Biochemist: The target is the bacterial multidrug-efflux transporter 1 regulator: MYRIGLFSKITKVTVKALRFYEEQGLLQPEYVDSINGYRYYSSTQLPQTFKIVSLRQCGFSIPEIRAVLLCPLS

The starting design is an 81-residue minibinder: MTRGERFVANVANFFRFYDKDVAALPEKPDKEEGARLIEEYKRLKEEYERQVAAGGIKDPKAFRKKMLRWAKKLFRFLAEN

Structure prediction before any mutation:
């Protein structure tokens, strides 16, 4: 598990962008500590993170990216 | 940079990003859907090249819609294969 700061360094996605993706329903932290509110991400979230980054770099809007990445069964 | 020029650059990035994934599609189990994804991707790239040579993308909204539809199919295919 990675705290948001380390996940930000690994992915080269800013903390602000990661919090924005959470707010927009694109990428949720794997765990949020109930006492201190710290957000943790896992390595299994790397593929989803990089899909978001690539589509953002292609100029797609957040609603468009959400529509592309939603699994039909989720 | 103009809005139209930015869109042209964004489409170039799209192809740069997905060329490798497309090259790997023949190795996946579902050969028929893989072939359809490759063909659709090639048609998108050819249309992009034609329109850029003619001065730019005429209908960015329509072109963006095709790109999104293809990307959704690709991600679903990769999840299933």
């Amino acid at each position: 598990m990675y705290r948001i700061g380390l996940f930000s360094k690994i992915t080269k996605v800013t903390v602000k962008a990661l919090r924005f993706y959470e707010e927009q329903g694109l990428l949720q932290p794997e765990y949020v500590d109930s006492i201190n509110g710290y957000r943790y991400y896992s390595s299994t979230q790397l593929p989803q993170t990089f899909k978001i980054v690539s589509l953002r770099q292609c100029g797609f809007s957040i609603p468009e990216i959400r529509a592309v990445l939603l699994c039909p069964l989720s | 940079m103009t809005r139209g020029e930015r869109f042209v650059a964004n489409v170039a990035n799209f192809f740069r990003f997905y060329d490798k994934d497309v090259a790997a599609l023949p190795e996946k189990p579902d050969k028929e859907e893989g072939a359809r994804l490759i063909e659709e991707y090639k048609r998108l790239k050819e249309e992009y090249e034609r329109q850029v040579a003619a001065g730019g993308i005429k209908d960015p909204k329509a072109f963006r819609k095709k790109m999104l539809r293809w990307a959704k199919k690709l991600f679903r295919f990769l999840a299933e294969n």

Where do they meet?

Structural biologist: All structures and outcomes here are computational predictions, not experimental measurements. The site is a largely helical, hydrophobic patch with polar edges. On binder helix 1, Asn10 and Phe14 touch target Cys58, Phe17 lies against target Ser54 and Gln57, and Tyr18 hydrogen-bonds to that serine. On binder helix 3, Arg64, Met67 and Leu68 surround target Phe60, while Phe75 meets target Lys51, Leu55, Val68 and Leu69.

Biochemist: Does the design bind better with N10I/M67F?

Structural biologist: No, it is predicted to bind worse. Binder Asn10 loses its amide beside target Cys58, and flexible Met67 becomes a rigid ring beside target Phe60. The variant has no reliable placement, so I cannot blame either mutation. The start remains the current lead.

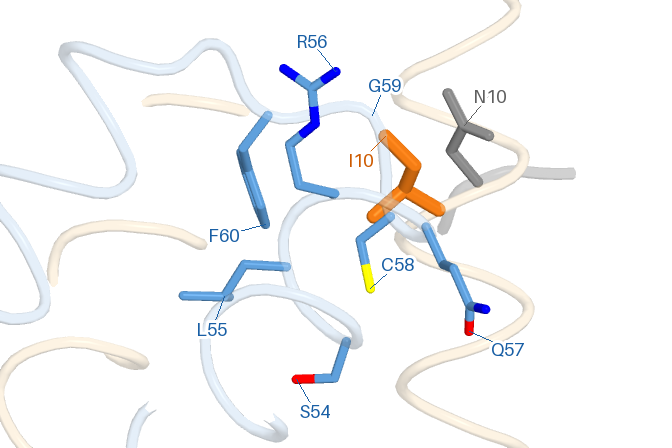
N10I overlaid on the earlier pose, with the old side chain gray, the new one orange and target residues, including Gln57 and Cys58, blue. Here and below, any dashes link polar atoms that lie close in one sampled model; a bond that most other predictions lack is treated as absent in the text.

Biochemist: Does binding get worse or better with F17V/R64M/F75E?

Structural biologist: Far worse, the prediction says. Two binder rings go, and methionine cannot reproduce Arg64's hydrogen bond to the target's Gly59 backbone or its salt bridge to target Glu64. The new contacts are uncertain, and the effects inseparable.

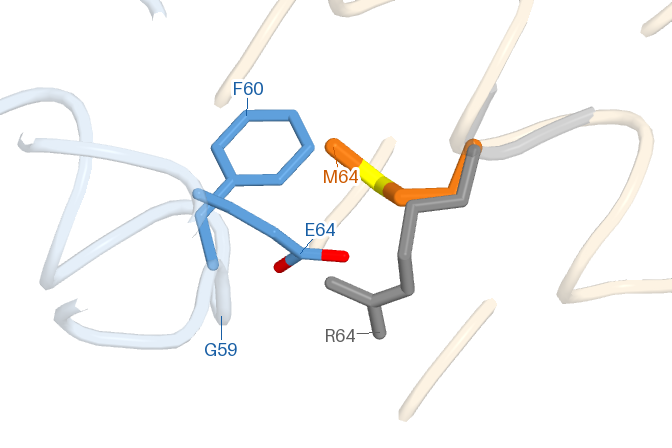
R64M overlaid on the earlier pose, near target Gly59, Phe60 and Glu64.

Biochemist: Does F14V/R64H bind less or more avidly than the current lead?

Structural biologist: Much less avidly, as modelled. Binder Phe14 covers target Cys58 and Phe60, which valine may struggle to reach. Histidine is shorter than arginine and mostly neutral, so both helices may lose their hold.

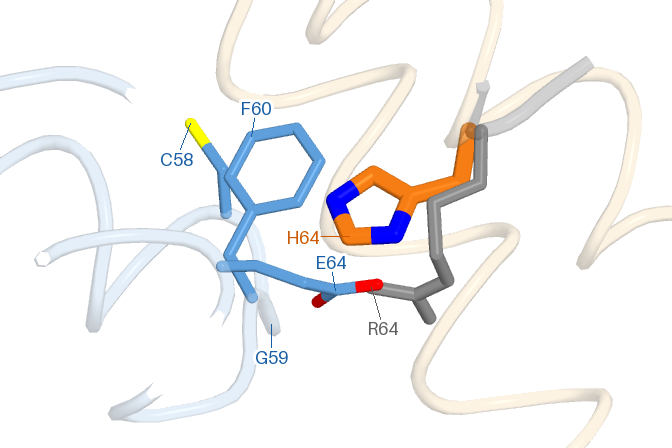
R64H overlaid on the earlier pose, near target Phe60 and Glu64.

Biochemist: Is L68I/K72G a tighter or a looser binder?

Structural biologist: Tighter, by prediction, and it becomes the current lead. Binder Ile68 keeps leucine's contacts with target Phe60, Glu64 and Val68. Glycine replaces a lysine that only grazes target Ala67 and Val68, and binder Phe75 loses touch with that valine. These contacts don't explain the gain.

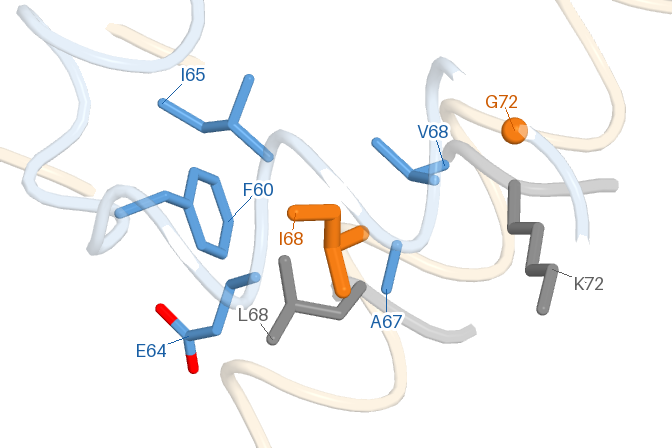
L68I/K72G beside target Phe60, Glu64, Ala67 and Val68.

Biochemist: If R64N/G72F/R76F goes into that lead, is the complex more or less stable?

Structural biologist: Far less stable, as computed. Asparagine cannot keep binder Arg64's salt bridge to target Glu64. The phenylalanines arrive at positions with little or no target contact, and where they settle is unclear.

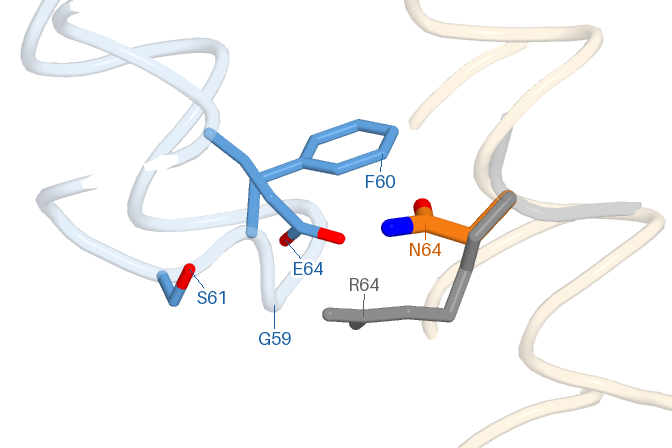
R64N overlaid on the earlier pose, near target Phe60 and Glu64.

Biochemist: What happens with N13Y/F17E/F75W?

Structural biologist: Predicted binding deteriorates sharply. The binder gives up Asn13, which hydrogen-bonds to the target's Gln57 backbone, and puts a charge where Phe17 rests on target Ser54, Gln57 and Cys58. Tryptophan adds bulk near target Leu55. Any of these could hurt.

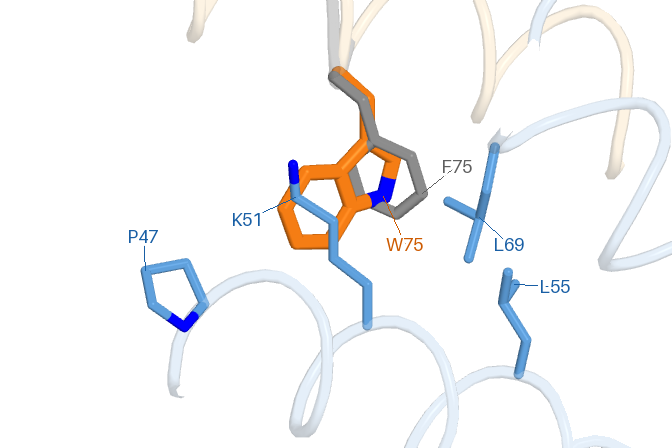
F75W overlaid on the earlier pose, near target Lys51, Leu55 and Leu69.

Biochemist: Does it bind better with N10M/Y18L?

Structural biologist: No, far worse in the prediction. Leucine has neither the ring of binder Tyr18 nor the hydroxyl that bonds to target Ser54, and methionine removes the amide beside target Cys58. No dependable arrangement emerges to show new contacts.

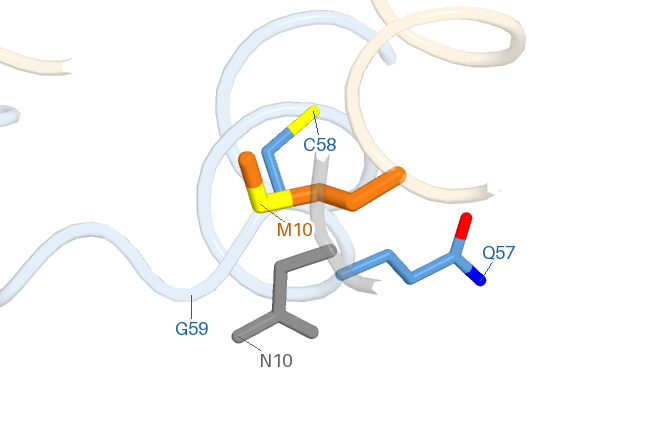
N10M beside target Gln57, Cys58 and Gly59.

Biochemist: Is binding worse or better with N10M/A71L?

Structural biologist: Worse, as modelled. Binder Ala71 just brushes target Leu55 and Val68, so leucine might crowd them. A hydrophobic replacement for binder Asn10 again accompanies a loss, though it never appears alone.

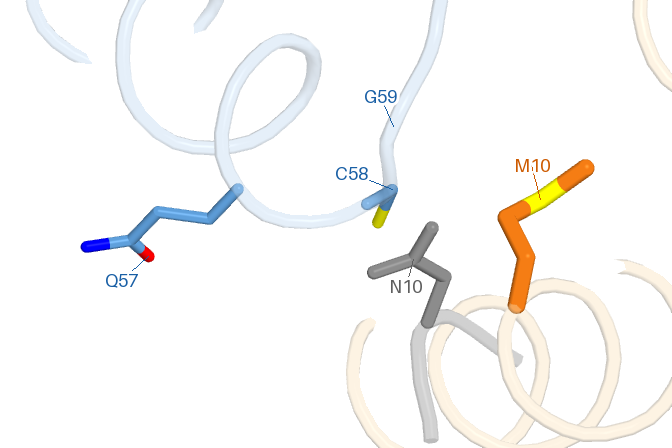
N10M near target Gln57, Cys58 and Gly59.

Biochemist: Does Y18M/I68L/F75Y bind less or more avidly?

Structural biologist: Less avidly, by prediction. The binder loses Tyr18's ring and its bond to target Ser54, and gains a hydroxyl near target Leu55 and Leu69. Binder position 68 merely returns to its starting leucine.

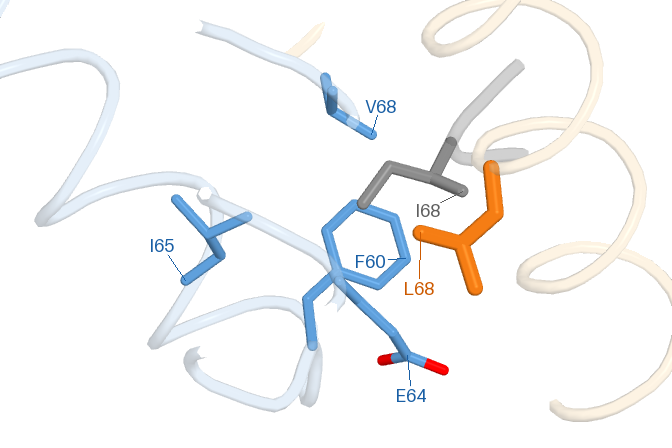
I68L beside target Phe60, Glu64 and Val68.

Biochemist: Is Y18I/F75M/R76P tighter or looser than the current lead?

Structural biologist: Looser, as computed. Binder Tyr18 again leaves target Ser54, and the ring against target Lys51, Leu55 and Leu69 goes too. Binder Arg76 has no lasting contact here, but proline, lacking a backbone NH, could disturb helix 3.

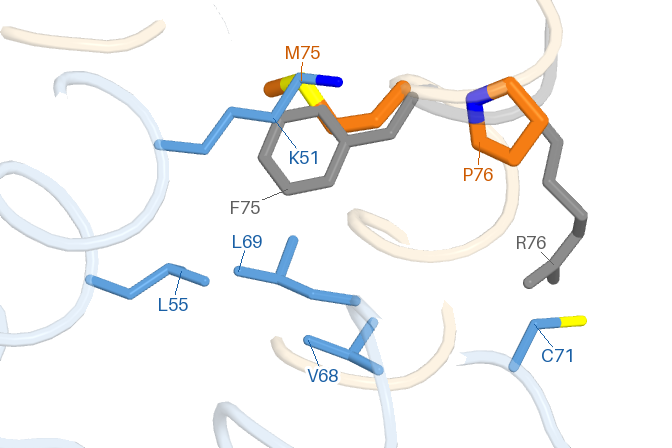
F75M/R76P overlaid on the earlier pose, near target Lys51, Leu55 and Leu69.

Biochemist: Would N10D/F14L/F75V make the complex more or less stable?

Structural biologist: Much less stable, the prediction says. Aspartate brings a charge beside target Cys58, while both binder phenylalanines shrink, plausibly leaving the hydrophobic patch poorly covered. L68I/K72G remains the current lead.

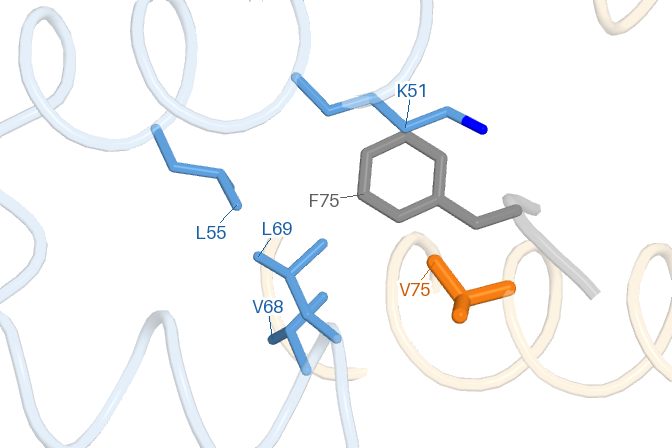
F75V beside target Lys51, Leu55, Val68 and Leu69.

Biochemist: What happens when the binder carries F17V/I68L/F75E?

Structural biologist: Predicted binding improves, making this the current lead. Where binder Phe75 simply leans on target Lys51, Glu75 forms a salt bridge with it and also touches target Val68 and Leu69. Binder Asp21 pairs with that lysine too. Binder Val17 meets target Lys51 and Ser54, giving up Gln57 and Cys58, and binder Leu68 holds target Phe60 and Glu64.

Elsewhere on the binder, Asn10 gains a hydrogen bond to the target's Cys58 backbone, Phe14 leaves that cysteine, and Tyr18 trades its bond to target Ser54 for contact with Leu55. Charge pairing plausibly helps. F17V/F75E also appears in the second round, so that loss may reflect R64M or the binder's Lys72, still present there.

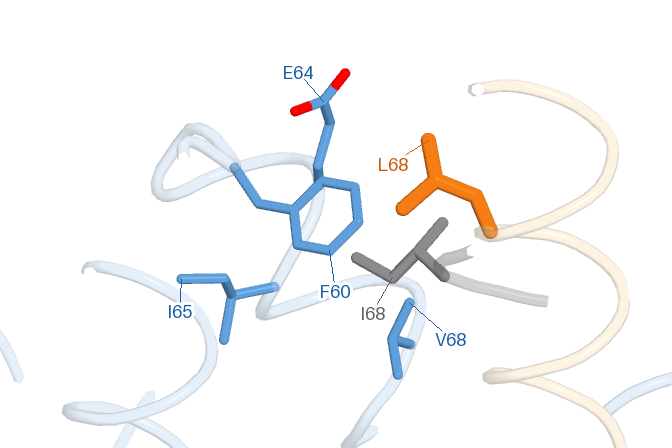
I68L near target Phe60, Glu64, Ile65 and Val68.

Biochemist: Does this lead bind better with Y18E/R64Y/G72M?

Structural biologist: No, it is expected to bind far worse. A charge replaces binder Tyr18 against hydrophobic target Leu55, and binder Arg64's links to target Gly59 and Glu64 are removed. Whether methionine reaches target Val68 is uncertain.

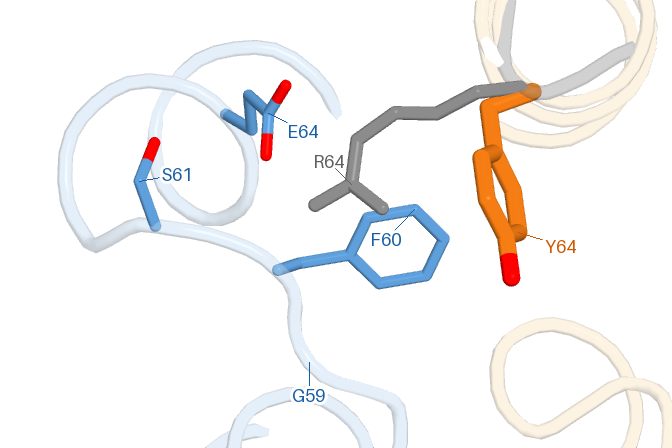
R64Y overlaid on the earlier pose, near target Gly59, Phe60 and Glu64.

Biochemist: Does binding get worse or better with R64K/G72L?

Structural biologist: Better, as modelled, and both mutations carry forward. Binder Lys64 keeps the hydrogen bond to the target's Gly59 backbone and the contact with Phe60, though not the salt bridge. Where glycine only skims target Val68, binder Leu72 rests on it and on target Ala67, plausibly burying more nonpolar surface. Binder Asn10 moves its backbone partner from target Cys58 to Gln57, which binder Asn13 also hydrogen-bonds. Meanwhile, binder Phe14 leaves target Phe60, and binder Val17 leaves target Ser54.

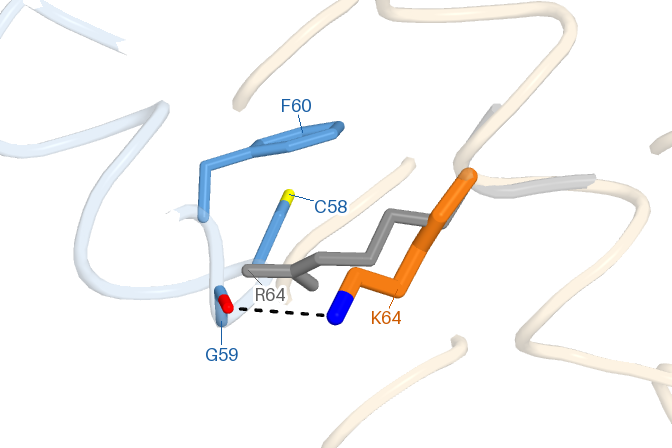
R64K, with the old binder overlaid on the new pose, near target Cys58, Gly59 and Phe60.

Biochemist: Does V11S/A71K/R76V bind less or more avidly?

Structural biologist: Far less avidly, by prediction. Binder Arg76 now lies against target Pro72, which valine may not reach. Lysine puts bulk and charge near target Val68. Binder Val11 hardly meets target Cys58, but serine might weaken the binder's own packing.

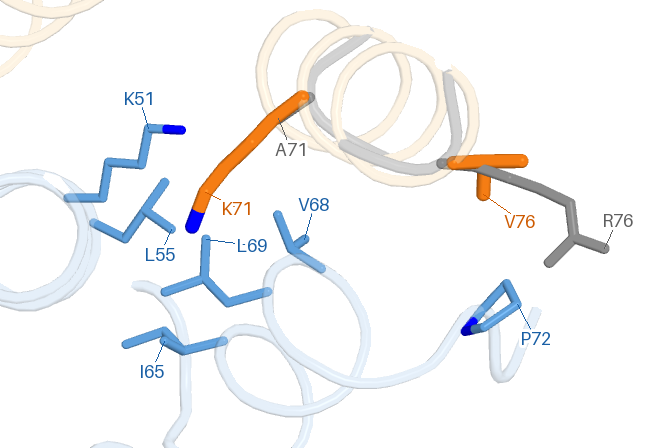
A71K/R76V overlaid on the earlier pose, near target Leu55, Val68 and Pro72.

Biochemist: Is Y18G/A71L tighter or looser?

Structural biologist: Much looser, as computed. Glycine removes binder Tyr18, now against target Lys51, and may destabilize helix 1. Leucine again enlarges binder Ala71 near target Val68, where there may be little room.

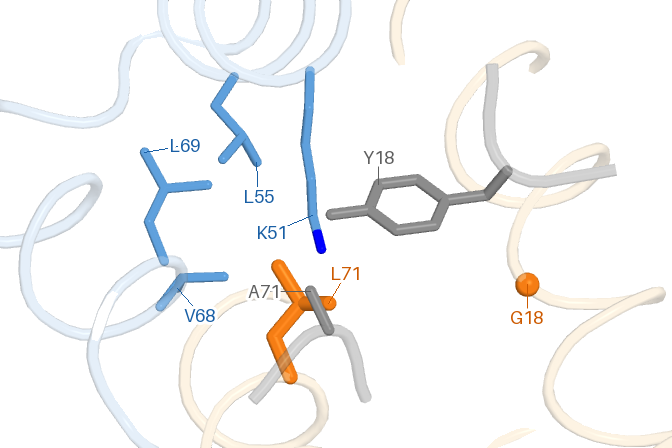
Y18G/A71L beside target Lys51, Leu55, Val68 and Leu69.

Biochemist: With F14R/Y18A, is the complex more or less stable?

Structural biologist: Far less stable, in the prediction. Arginine puts a charge where binder Phe14 touches target Leu55, and alanine strips away the ring against target Lys51. Lost aromatic packing is a reasonable inference, though the variant cannot be placed reliably.

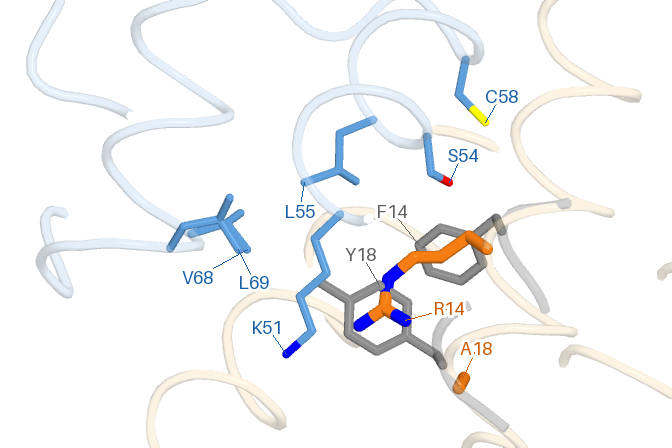
F14R/Y18A overlaid on the earlier pose, near target Lys51, Ser54, Leu55 and Cys58.

Biochemist: Which design comes out best?

Structural biologist: The one carrying F17V/R64K/K72L/F75E relative to the start. It is predicted to bind far better than the start, with a confidently modelled interface: MTRGERFVANVANFFRVYDKDVAALPEKPDKEEGARLIEEYKRLKEEYERQVAAGGIKDPKAFKKKMLRWALKLERFLAEN

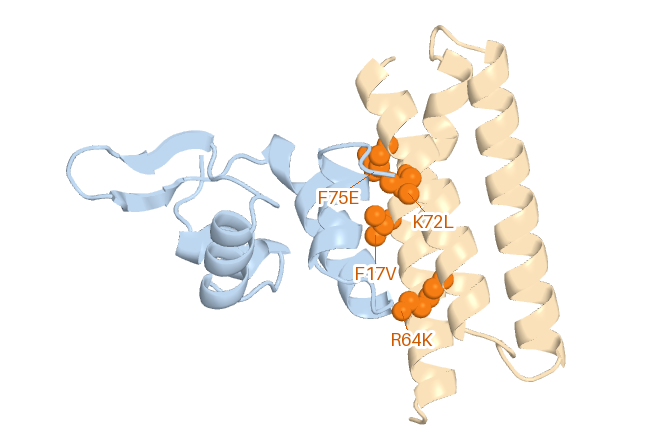
The final complex, with the target pale blue, the binder pale orange and side chains that differ from the start as orange spheres.

Biochemist: So what does this target want from a binder?

Structural biologist: The predictions favor a hydrophobic center with matched polar edges. On binder helix 1, that means aromatic Phe14 and Tyr18 against target Leu55 and Lys51, compact Val17 by target Phe50 and Lys51, and the amides of Asn10 and Asn13 bonding to target Gln57. On helix 3, the binder's nonpolar Met67, Leu68 and Leu72 cover target Cys58, Phe60, Ala67 and Val68, while its Arg76 reaches target Pro72. Acidic binder residues at 21 and 75 pair with target Lys51, and a long, positive side chain at binder position 64 reaches the target's Gly59 backbone.

They disfavor variants that replace binder Asn10, Phe14 or Tyr18, enlarge Ala71, or remove the positive charge at 64. Every round combines mutations, so these preferences are inferences about individual positions.